# Designing an antibody Fv against a Clostridium TipAS antibiotic-recognition domain-containing protein

Target sequence: MCPLLYTNTNNKEKWGDINQETSEIFKGFAELRNSDPGSEEVQELVRRWQKYITDNFYTCTNEILSGLGLMYVEDERFKENLDKNGEGTAKLMAEAIKIYCSK

Starting Fv, numbered sequentially along each chain: VH: QVKLVESGGGVVQPGRSLRLSCEASGFGSILFDNHWVRQAPGKGLEWVAVIWFPEGDKYYADSVKGRFTISRDNSKNTVFMQMDSLRAEDTAVYYCHRTFPILGLFITYWGQGTLVTVSS VL: DIQMTQSPSTLSASVGDRVTITCRASQSINDHLAWYQQKAGKAPKLLIYKADELDSGVPSRFSGSGSETDFTLTISSLQPDDVATYYCQQVLEYPLTFGQGTKVEIK

In silico complex, binder last:
């Protein structure tokens, strides 16, 4: 199964709705970019992101999620795309994920 | 920064075997689908194989099915390709190629390639 | 398998010219098309994904367009640094086939 065409019967019909949820999540991180990464509001956004990946792609364990958080600030293409929502979005996401996965 | 380094290429006779390795630095194979892409001297690119993250499902080009096996060792952040029953037409530079399929983004990394020459 | 046909095979143009490379899929691939640049002796480099999205760090003179079966890569003003071979790749279904390539030269 191609990753760009990764569908199981559970996820095939959701391709069109995916951008709406991710947009809300990323805008939430951007709005809170100067906030405490450990706050309840920010940590809930991390939970929604983990659930979104799990529901649409693969079971996103905390190990996988931790790796994603590192990539968001270490890979310039990811960082730039996330920061289109507001400068500092990727940094907040990475810090919040680190906290989330440590507990 | 993610860096991919291929190794294991060389010169072999038809019918022999080689094992290619692709080692990643950074946030490695835990996050990516891993491909092999080859390019015969003076020719175009040909997709060869993929191993999915995290399920490990494998797909191959028809030209290599039954002869090549892709695999990975996440603990070593390394992807392998076992190439058996090599033929002259398998002569190519073999690139390790990683893709991250999320949100319509197509994030890719390429190694510098390793040369496999199959000749008498 | 989905066949990808590029045109032209070789293109020679002057610095500053507008350059257009086409790629046709044998069946609809929606917008699941990537464009790569490969300079001699180097690994390919992603230019465009999802038919028209510029990868990070790619000069704005590059653009992509098209959908379904007919796709175009455009260089609005050819530069010496753009001498390379260009490949399209469909990323809809396995095998993830490439076009045969278009070699761009400065005349």
């Amino acid at each position: 199964m191609c990753p760009l065409l990764y569908t199981n019967t559970n996820n095939k019909e959701k391709w069109g709705d995916i951008n709406q949820e991710t947009s809300e999540i990323f805008k939430g991180f951007a709005e809170l970019r100067n906030s405490d990464p450990g706050s309840e509001e920010v940590q809930e956004l991390v939970r929604r992101w983990q659930k979104y990946i799990t529901d649409n792609f693969y079971t996103c364990t905390n190990e996988i999620l931790s790796g994603l958080g590192l990539m968001y600030v270490e890979d310039e293409r990811f960082k730039e795309n996330l920061d289109k929502n507001g400068e500092g979005t990727a940094k907040l996401m990475a810090e919040a994920i680190k906290i989330y996965c440590s507990k | 920064q993610v860096k991919l380094v291929e190794s294991g290429g060389g010169v072999v006779q038809p019918g022999r075997s080689l094992r290619l390795s692709c080692e990643a630095s950074g946030f490695g194979s835990i996050l990516f689908d891993n491909h092999w892409v080859r390019q015969a001297p003076g020719k175009g690119l040909e997709w060869v194989a993929v191993i999915w993250f995290p399920e490990g499902d494998k797909y191959y080009a028809d030209s290599v099915k039954g002869r090549f096996t892709i695999s990975r060792d996440n603990s070593k952040n390394t992807v392998f390709m076992q190439m058996d029953s090599l033929r002259a037409e398998d002569t190519a530079v073999y690139y390790c190629h990683r893709t991250f399929p999320i949100l319509g983004l197509f994030i890719t990394y390429w190694g510098q390639g390793t040369l496999v020459t199959v000749s008498s | 398998d989905i066949q990808m046909t590029q045109s032209p095979s070789t293109l020679s143009a002057s610095v500053g010219d507008r350059v257009t490379i086409t790629c046709r899929a044998s069946q609809s691939i929606n917008d699941h098309l990537a464009w790569y640049q490969q300079k001699a002796g180097k690994a390919p480099k992603l230019l465009i994904y999802k038919a028209d999205e510029l990868d990070s760090g790619v000069p704005s003179r590059f653009s992509g367009s098209g959908s379904e079966t007919d796709f175009t890569l455009t260089i609005s003003s050819l530069q010496p640094d753009d001498v390379a071979t260009y490949y399209c790749q469909q990323v809809l279904e396995y095998p993830l086939t490439f076009g045969q390539g278009t070699k761009v030269e400065i005349k």

All structures and effects on binding described here are computed predictions, not measurements.

## The VH loops

Trial 1 introduces VH E55G/Y59D/F100R, and predicted affinity decreases sharply. In CDR-H3, VH F100 had rested against target L68, M71 and F78, while the two CDR-H2 residues made little or no steady contact. The mutant cannot be placed reliably. A charge on this hydrophobic patch is a plausible cause, though it is not tested alone. The starting design remains the reference.

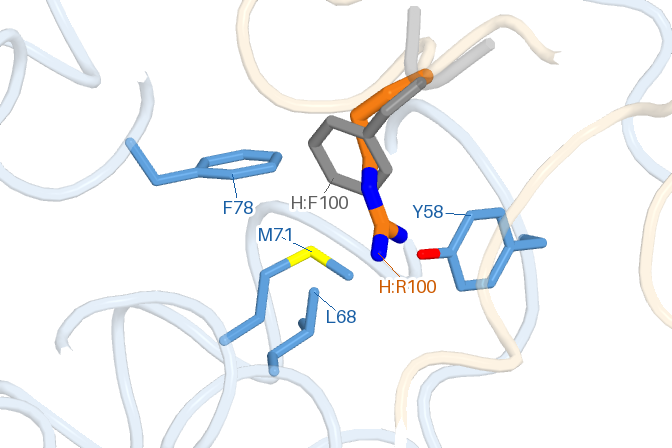
VH F100R near target L68, M71 and F78, with the old side chain gray, the new one orange and target residues blue. The close-ups each come from a single predicted structure, whose polar contacts are dashed; the text counts only contacts that most of the models share.

Trial 2, VH F106Y in CDR-H3, leaves predicted affinity about the same. Tyrosine reaches target W15 where phenylalanine had no stable partner, but the contact brings no clear benefit and the mutation is dropped.

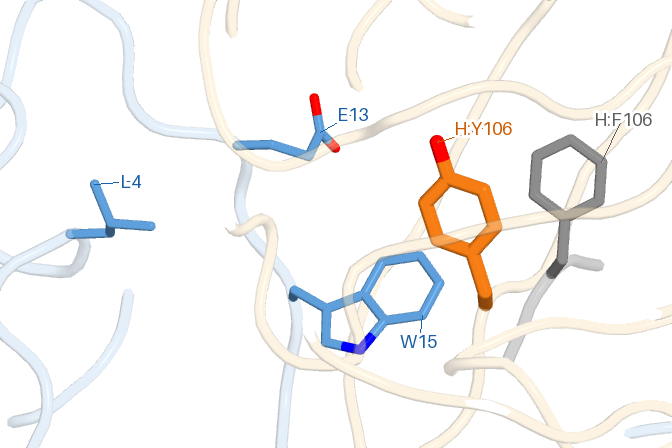
VH F106Y with target L4, E13 and W15.

In trial 3, VH D33S in CDR-H1 has a negative predicted effect and is discarded. The aspartate had no consistent target contact and the mutant's placement is uncertain, so contacts do not explain the loss.

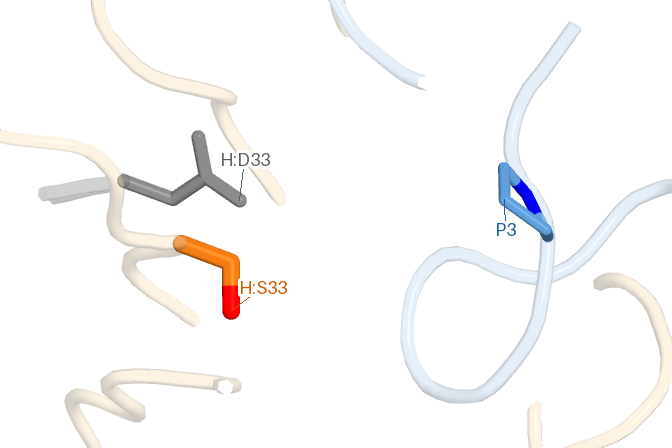
VH D33S with target P3.

Trial 4 makes VH L103G in CDR-H3, and the modelled interaction gets stronger. Leucine had lain against target F26, W49 and Y52, whereas glycine hydrogen-bonds to Y52 through its backbone. The Fv shifts, bringing VH L105 onto target F26, VH F32 onto target F78 and VH I107 onto target N81. Removing the side chain seems to let neighbouring residues settle in. This becomes the reference.

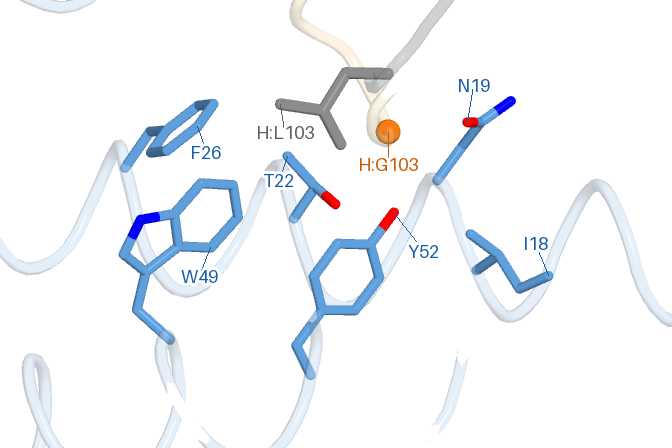
VH L103G with target F26, W49 and Y52.

## CDR-H1, CDR-H2 and the surrounding loops

Trial 5 combines VH F32Y/F106P with VL H32A, and the predicted effect is neutral. VH Y32 still meets target M71 and F78, and VL A32 still meets target W15. VH P106 adds contacts with target R77 and N81, perhaps offset by those the loop loses with target Y52 and L82. The reference stands.

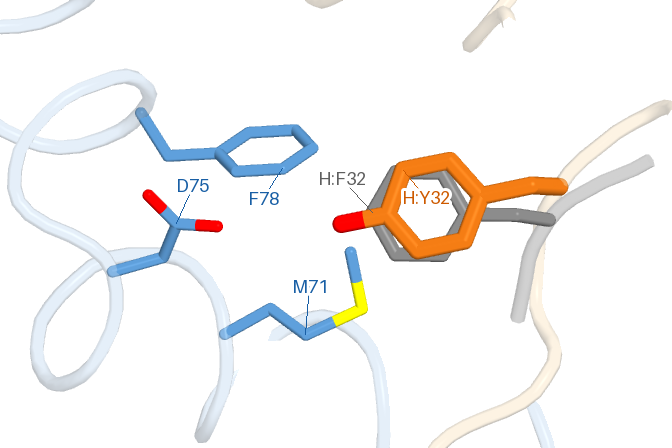
VH F32Y with target M71, D75 and F78.

With VL L92S in trial 6, predicted affinity is essentially unchanged. This CDR-L3 position trades a glancing contact with target Y6 for an equally faint one with K12, and leucine is retained.

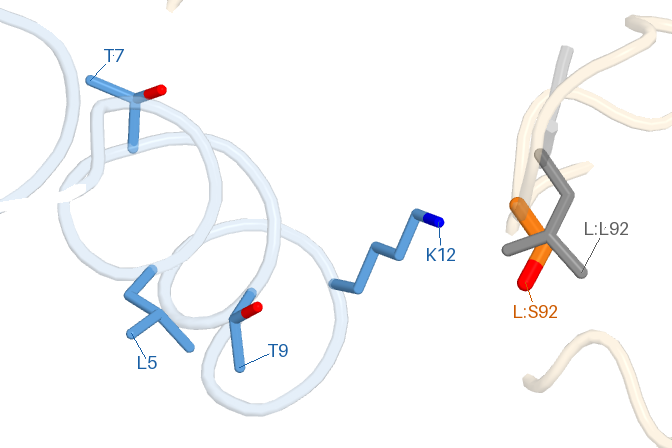
VL L92S with target L5, T7, T9 and K12.

Trial 7, VH P54R in CDR-H2, gives a predicted loss. Both residues contact target Y58, but the Fv moves and VH L31 leaves target G67. Proline, which is kept, may help by holding the loop in shape.

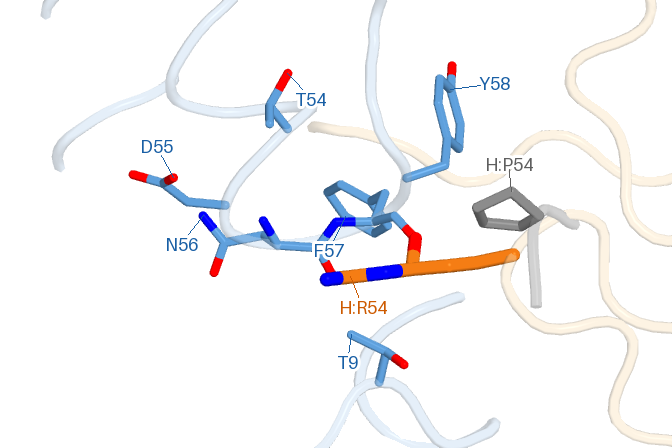
VH P54R near target F57 and Y58, with the old binder laid onto the new pose.

Trial 8 tests VH L31Y in CDR-H1, and predicted affinity increases. Tyrosine keeps leucine's contacts with target G67, L68 and M71 and extends to I64. VH F27 also picks up target E74, although VH G103 loses its hydrogen bond to target Y52. The broad ring probably covers this nonpolar helix face more fully, and it joins the reference.

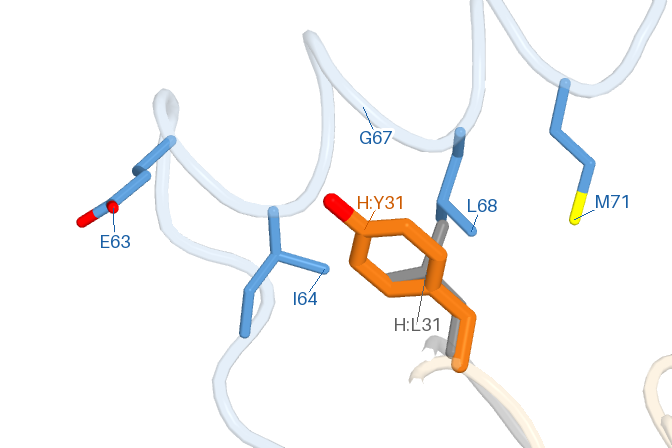
VH L31Y with target I64, G67, L68 and M71.

## CDR-H3 and the adjoining VL loops

In trial 9, VH Y31L/G103D/T108D makes the Fv far less likely to bind, by the model. VH D108 adds a salt bridge to target R77, and VH L31 retains the tyrosine's partners. VH D103 hydrogen-bonds to target Y52 but sits against target D17 and I18, while VH L105 loses target F26. Repulsion between the aspartates and reversal of trial 8 may both contribute. None of these mutations is kept.

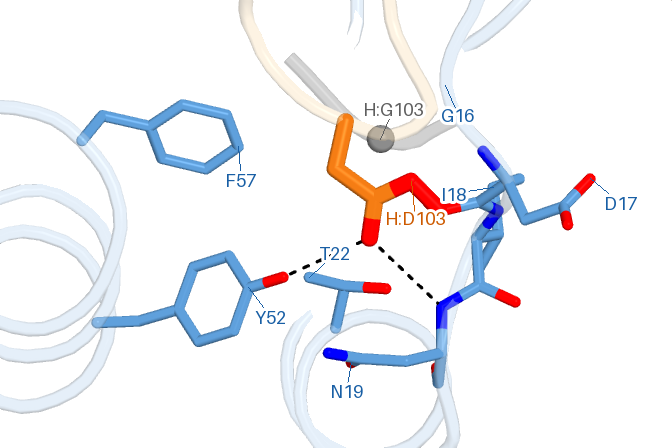
VH G103D with target D17, I18 and Y52.

Trial 10 brings together VH F100H/P101S/T108D and VL H32L, for a predicted gain. VH D108 keeps threonine's backbone hydrogen bond to target R77 and again adds the salt bridge. VH H100 holds target F78 but gives up L68 and M71, VH S101 stays marginal, and VL L32 remains on target W15. As the Fv shifts, the VL L54 backbone bonds to target K84. Charge pairing may help, but no single mutation can take the credit. All four enter the reference.

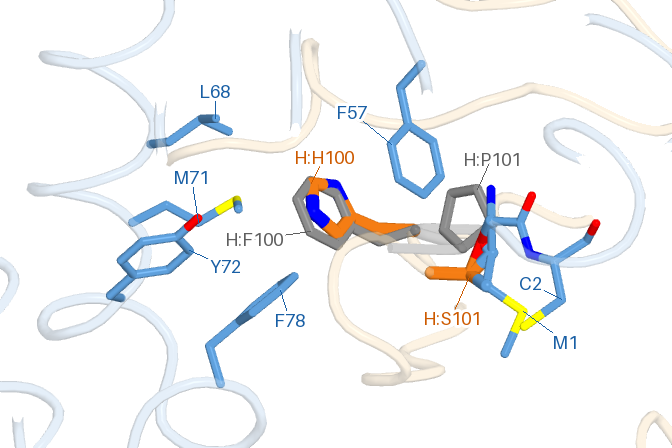
VH F100H/P101S with target F57, L68, M71 and F78.

Trial 11 places VL S56G in CDR-L2, and the modelled interaction gets weaker. Serine's hydrogen bond to target E80 gives way to a backbone bond to N81, and VH contacts around target M71 and F78 rearrange. The hydroxyl likely helps position this edge of the interface, and serine stays.

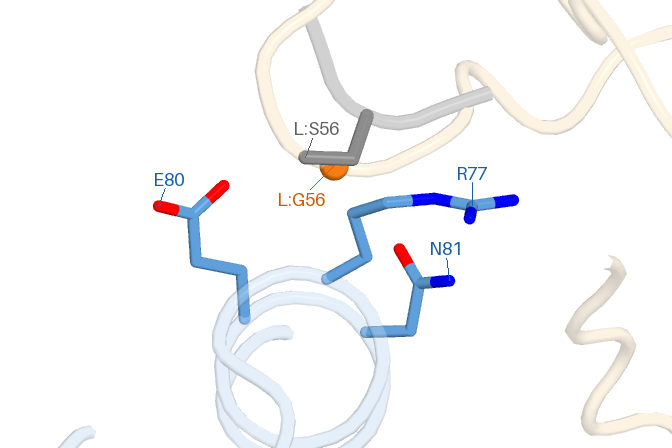
VL S56G with target R77, E80 and N81.

For trial 12, VH I102V/G103L with VL S56R, the predicted effect is strongly negative. VL R56 forms a salt bridge with target E80, but the shorter VH V102 loses target Y58. VH L103 fills the pocket lined by target F26, W49, Y72, F78 and L82, apparently pushing VH L105 off target F26 and L82. The reference is unchanged.

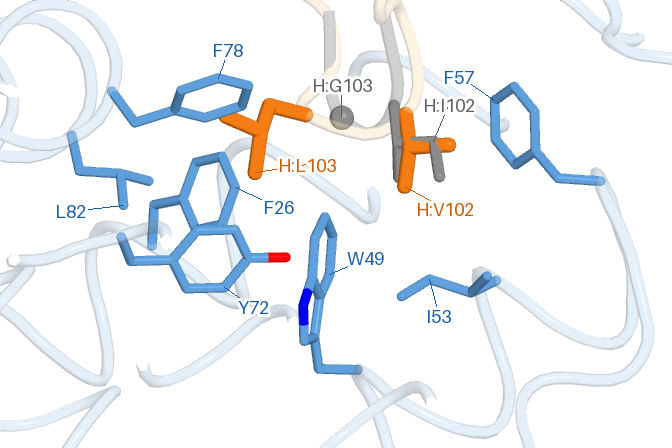
VH I102V/G103L with target F26, W49, F57 and L82.

Trial 13 tests VH G103H alone, and predicted affinity decreases. Glycine only skimmed the pocket, whereas histidine enters it and hydrogen-bonds to target Y72. Once more VH L105 loses target F26 and L82, which suggests that a bulky residue here costs more than its own contacts return. Glycine is retained.

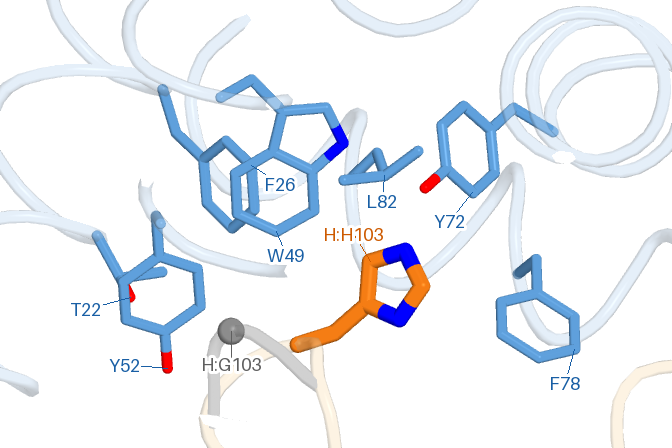
VH G103H with target F26, W49, Y72 and F78.

Trial 14, VH G103L/L105Q/Y109H with VL L32V, produces a large predicted loss and is discarded. VH L103 occupies the pocket again, while polar VH Q105 exchanges target F26 and L82 for N81. VH H109 loses tyrosine's hydrogen bond to target D75, and VL V32 no longer holds target W15. Any of these changes could contribute.

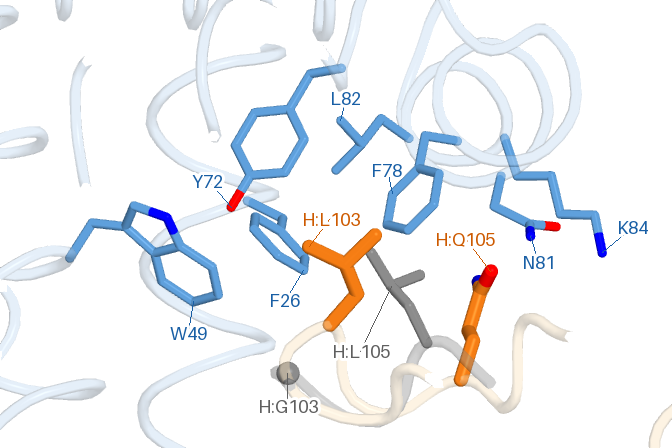
VH G103L/L105Q with target F26, W49, N81 and L82.

With VH D108E in trial 15, the modelled interaction is about as strong as before, so aspartate stays. The backbone hydrogen bond to target R77 survives, but the salt bridge does not. Either the bridge matters little or new contacts, such as VH P54 with target I64, compensate.

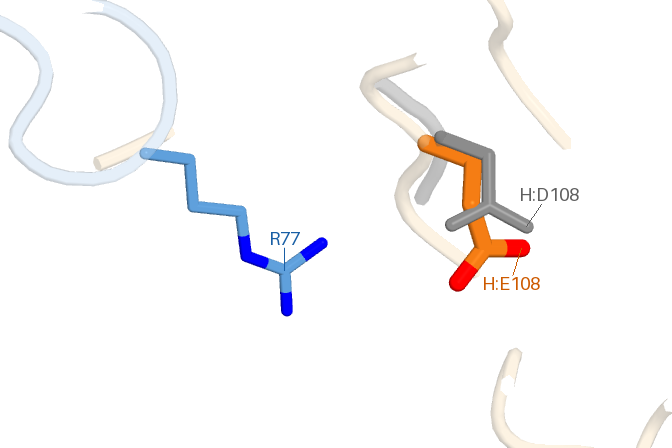
VH D108E with target R77.

## Around target W15 and Y58

Trial 16, VL L92V, makes no appreciable difference to predicted affinity and is not kept. Valine loosens leucine's contact with target Y6, which VL Y94 takes up. As with serine earlier, the position appears tolerant.

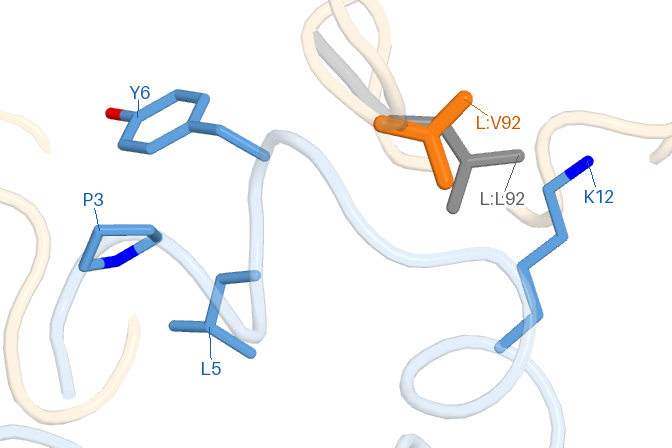
VL L92V with target L5, Y6 and K12.

In trial 17, VH G104L with VL N30I/V91L has a positive predicted effect. VH L104 reaches target N19 and T22, where glycine had no lasting contact. In CDR-L1, VL I30 settles against target K12 and W15, which asparagine only brushed, while VL L91 stays peripheral. VH L105 also regains target F78. The added nonpolar surface probably helps, though the individual shares are unknown. All three mutations are carried forward.

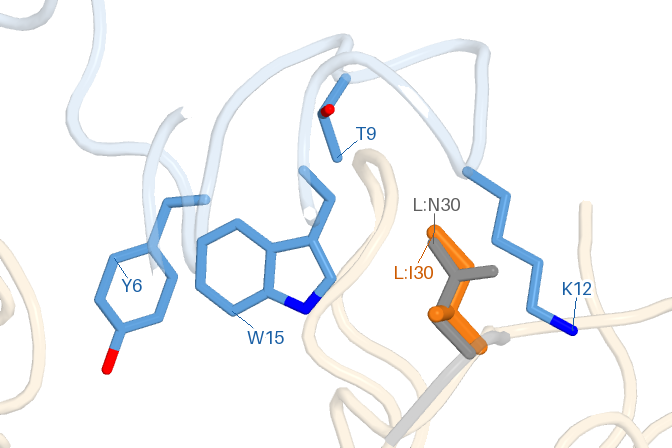
VL N30I with target K12 and W15.

Trial 18, VH F53V in CDR-H2, leaves the Fv less likely to bind, by the model. Phenylalanine had leaned on target Y58 and I64, while valine loses I64 and only grazes Y58. It seems too short for this patch, and phenylalanine stays.

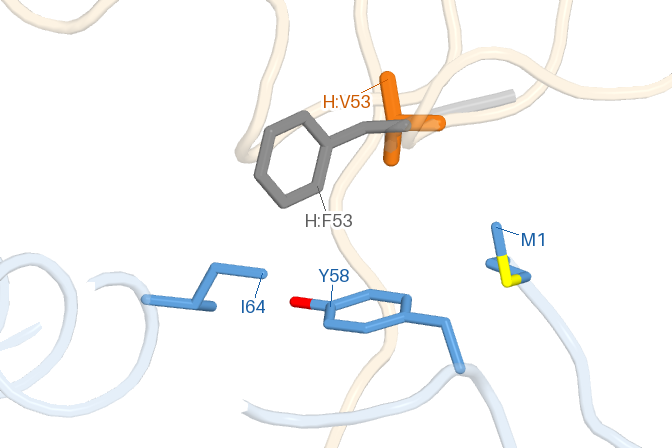
VH F53V with target Y58 and I64.

## The whole interface

The best design is the reference from trial 17, with a confidently modelled interface and a large predicted gain over the start. It carries VH L31Y/F100H/P101S/L103G/G104L/T108D and VL N30I/H32L/V91L.

Final Fv: VH: QVKLVESGGGVVQPGRSLRLSCEASGFGSIYFDNHWVRQAPGKGLEWVAVIWFPEGDKYYADSVKGRFTISRDNSKNTVFMQMDSLRAEDTAVYYCHRTHSIGLLFIDYWGQGTLVTVSS VL: DIQMTQSPSTLSASVGDRVTITCRASQSIIDLLAWYQQKAGKAPKLLIYKADELDSGVPSRFSGSGSETDFTLTISSLQPDDVATYYCQQLLEYPLTFGQGTKVEIK

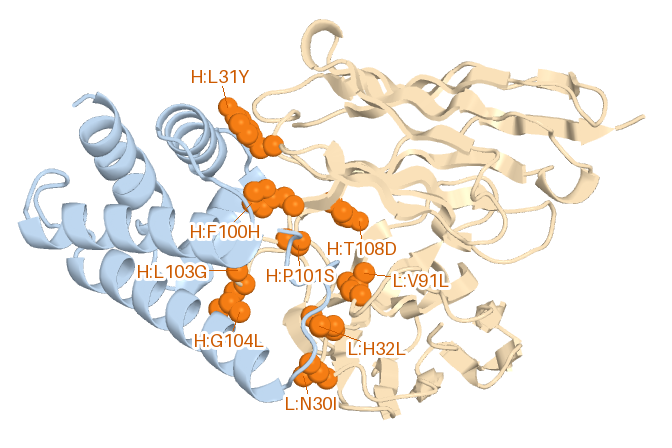
The final complex, with the target pale blue, the binder pale orange and side chains that differ from the start as orange spheres.

The predictions favor aromatic rings at VH 31 and 53, covering target Y58 and the helix face from I64 to M71, with proline at VH 54. In CDR-H3 they favor glycine at VH 103 among aliphatic side chains: VH I102 on target W49 and F57, VH L104 on target N19 and T22, and VH L105 on target F26, F78 and L82.

At the edges, the favored design pairs acidic VH D108 and VL D55 with target R77, and offers hydroxyls from VH Y109 and VL S56 to target D75 and E80, respectively. Nonpolar VL I30 and L32 cover target W15.

The predictions argue against bulk at VH 103, arginine at VH 54, and trimming VH D33, VH F53 or VL S56. Arginine at VH 100, aspartate at VH 103 and glutamine at VH 105 also look unfavorable, though each is tested only alongside other mutations.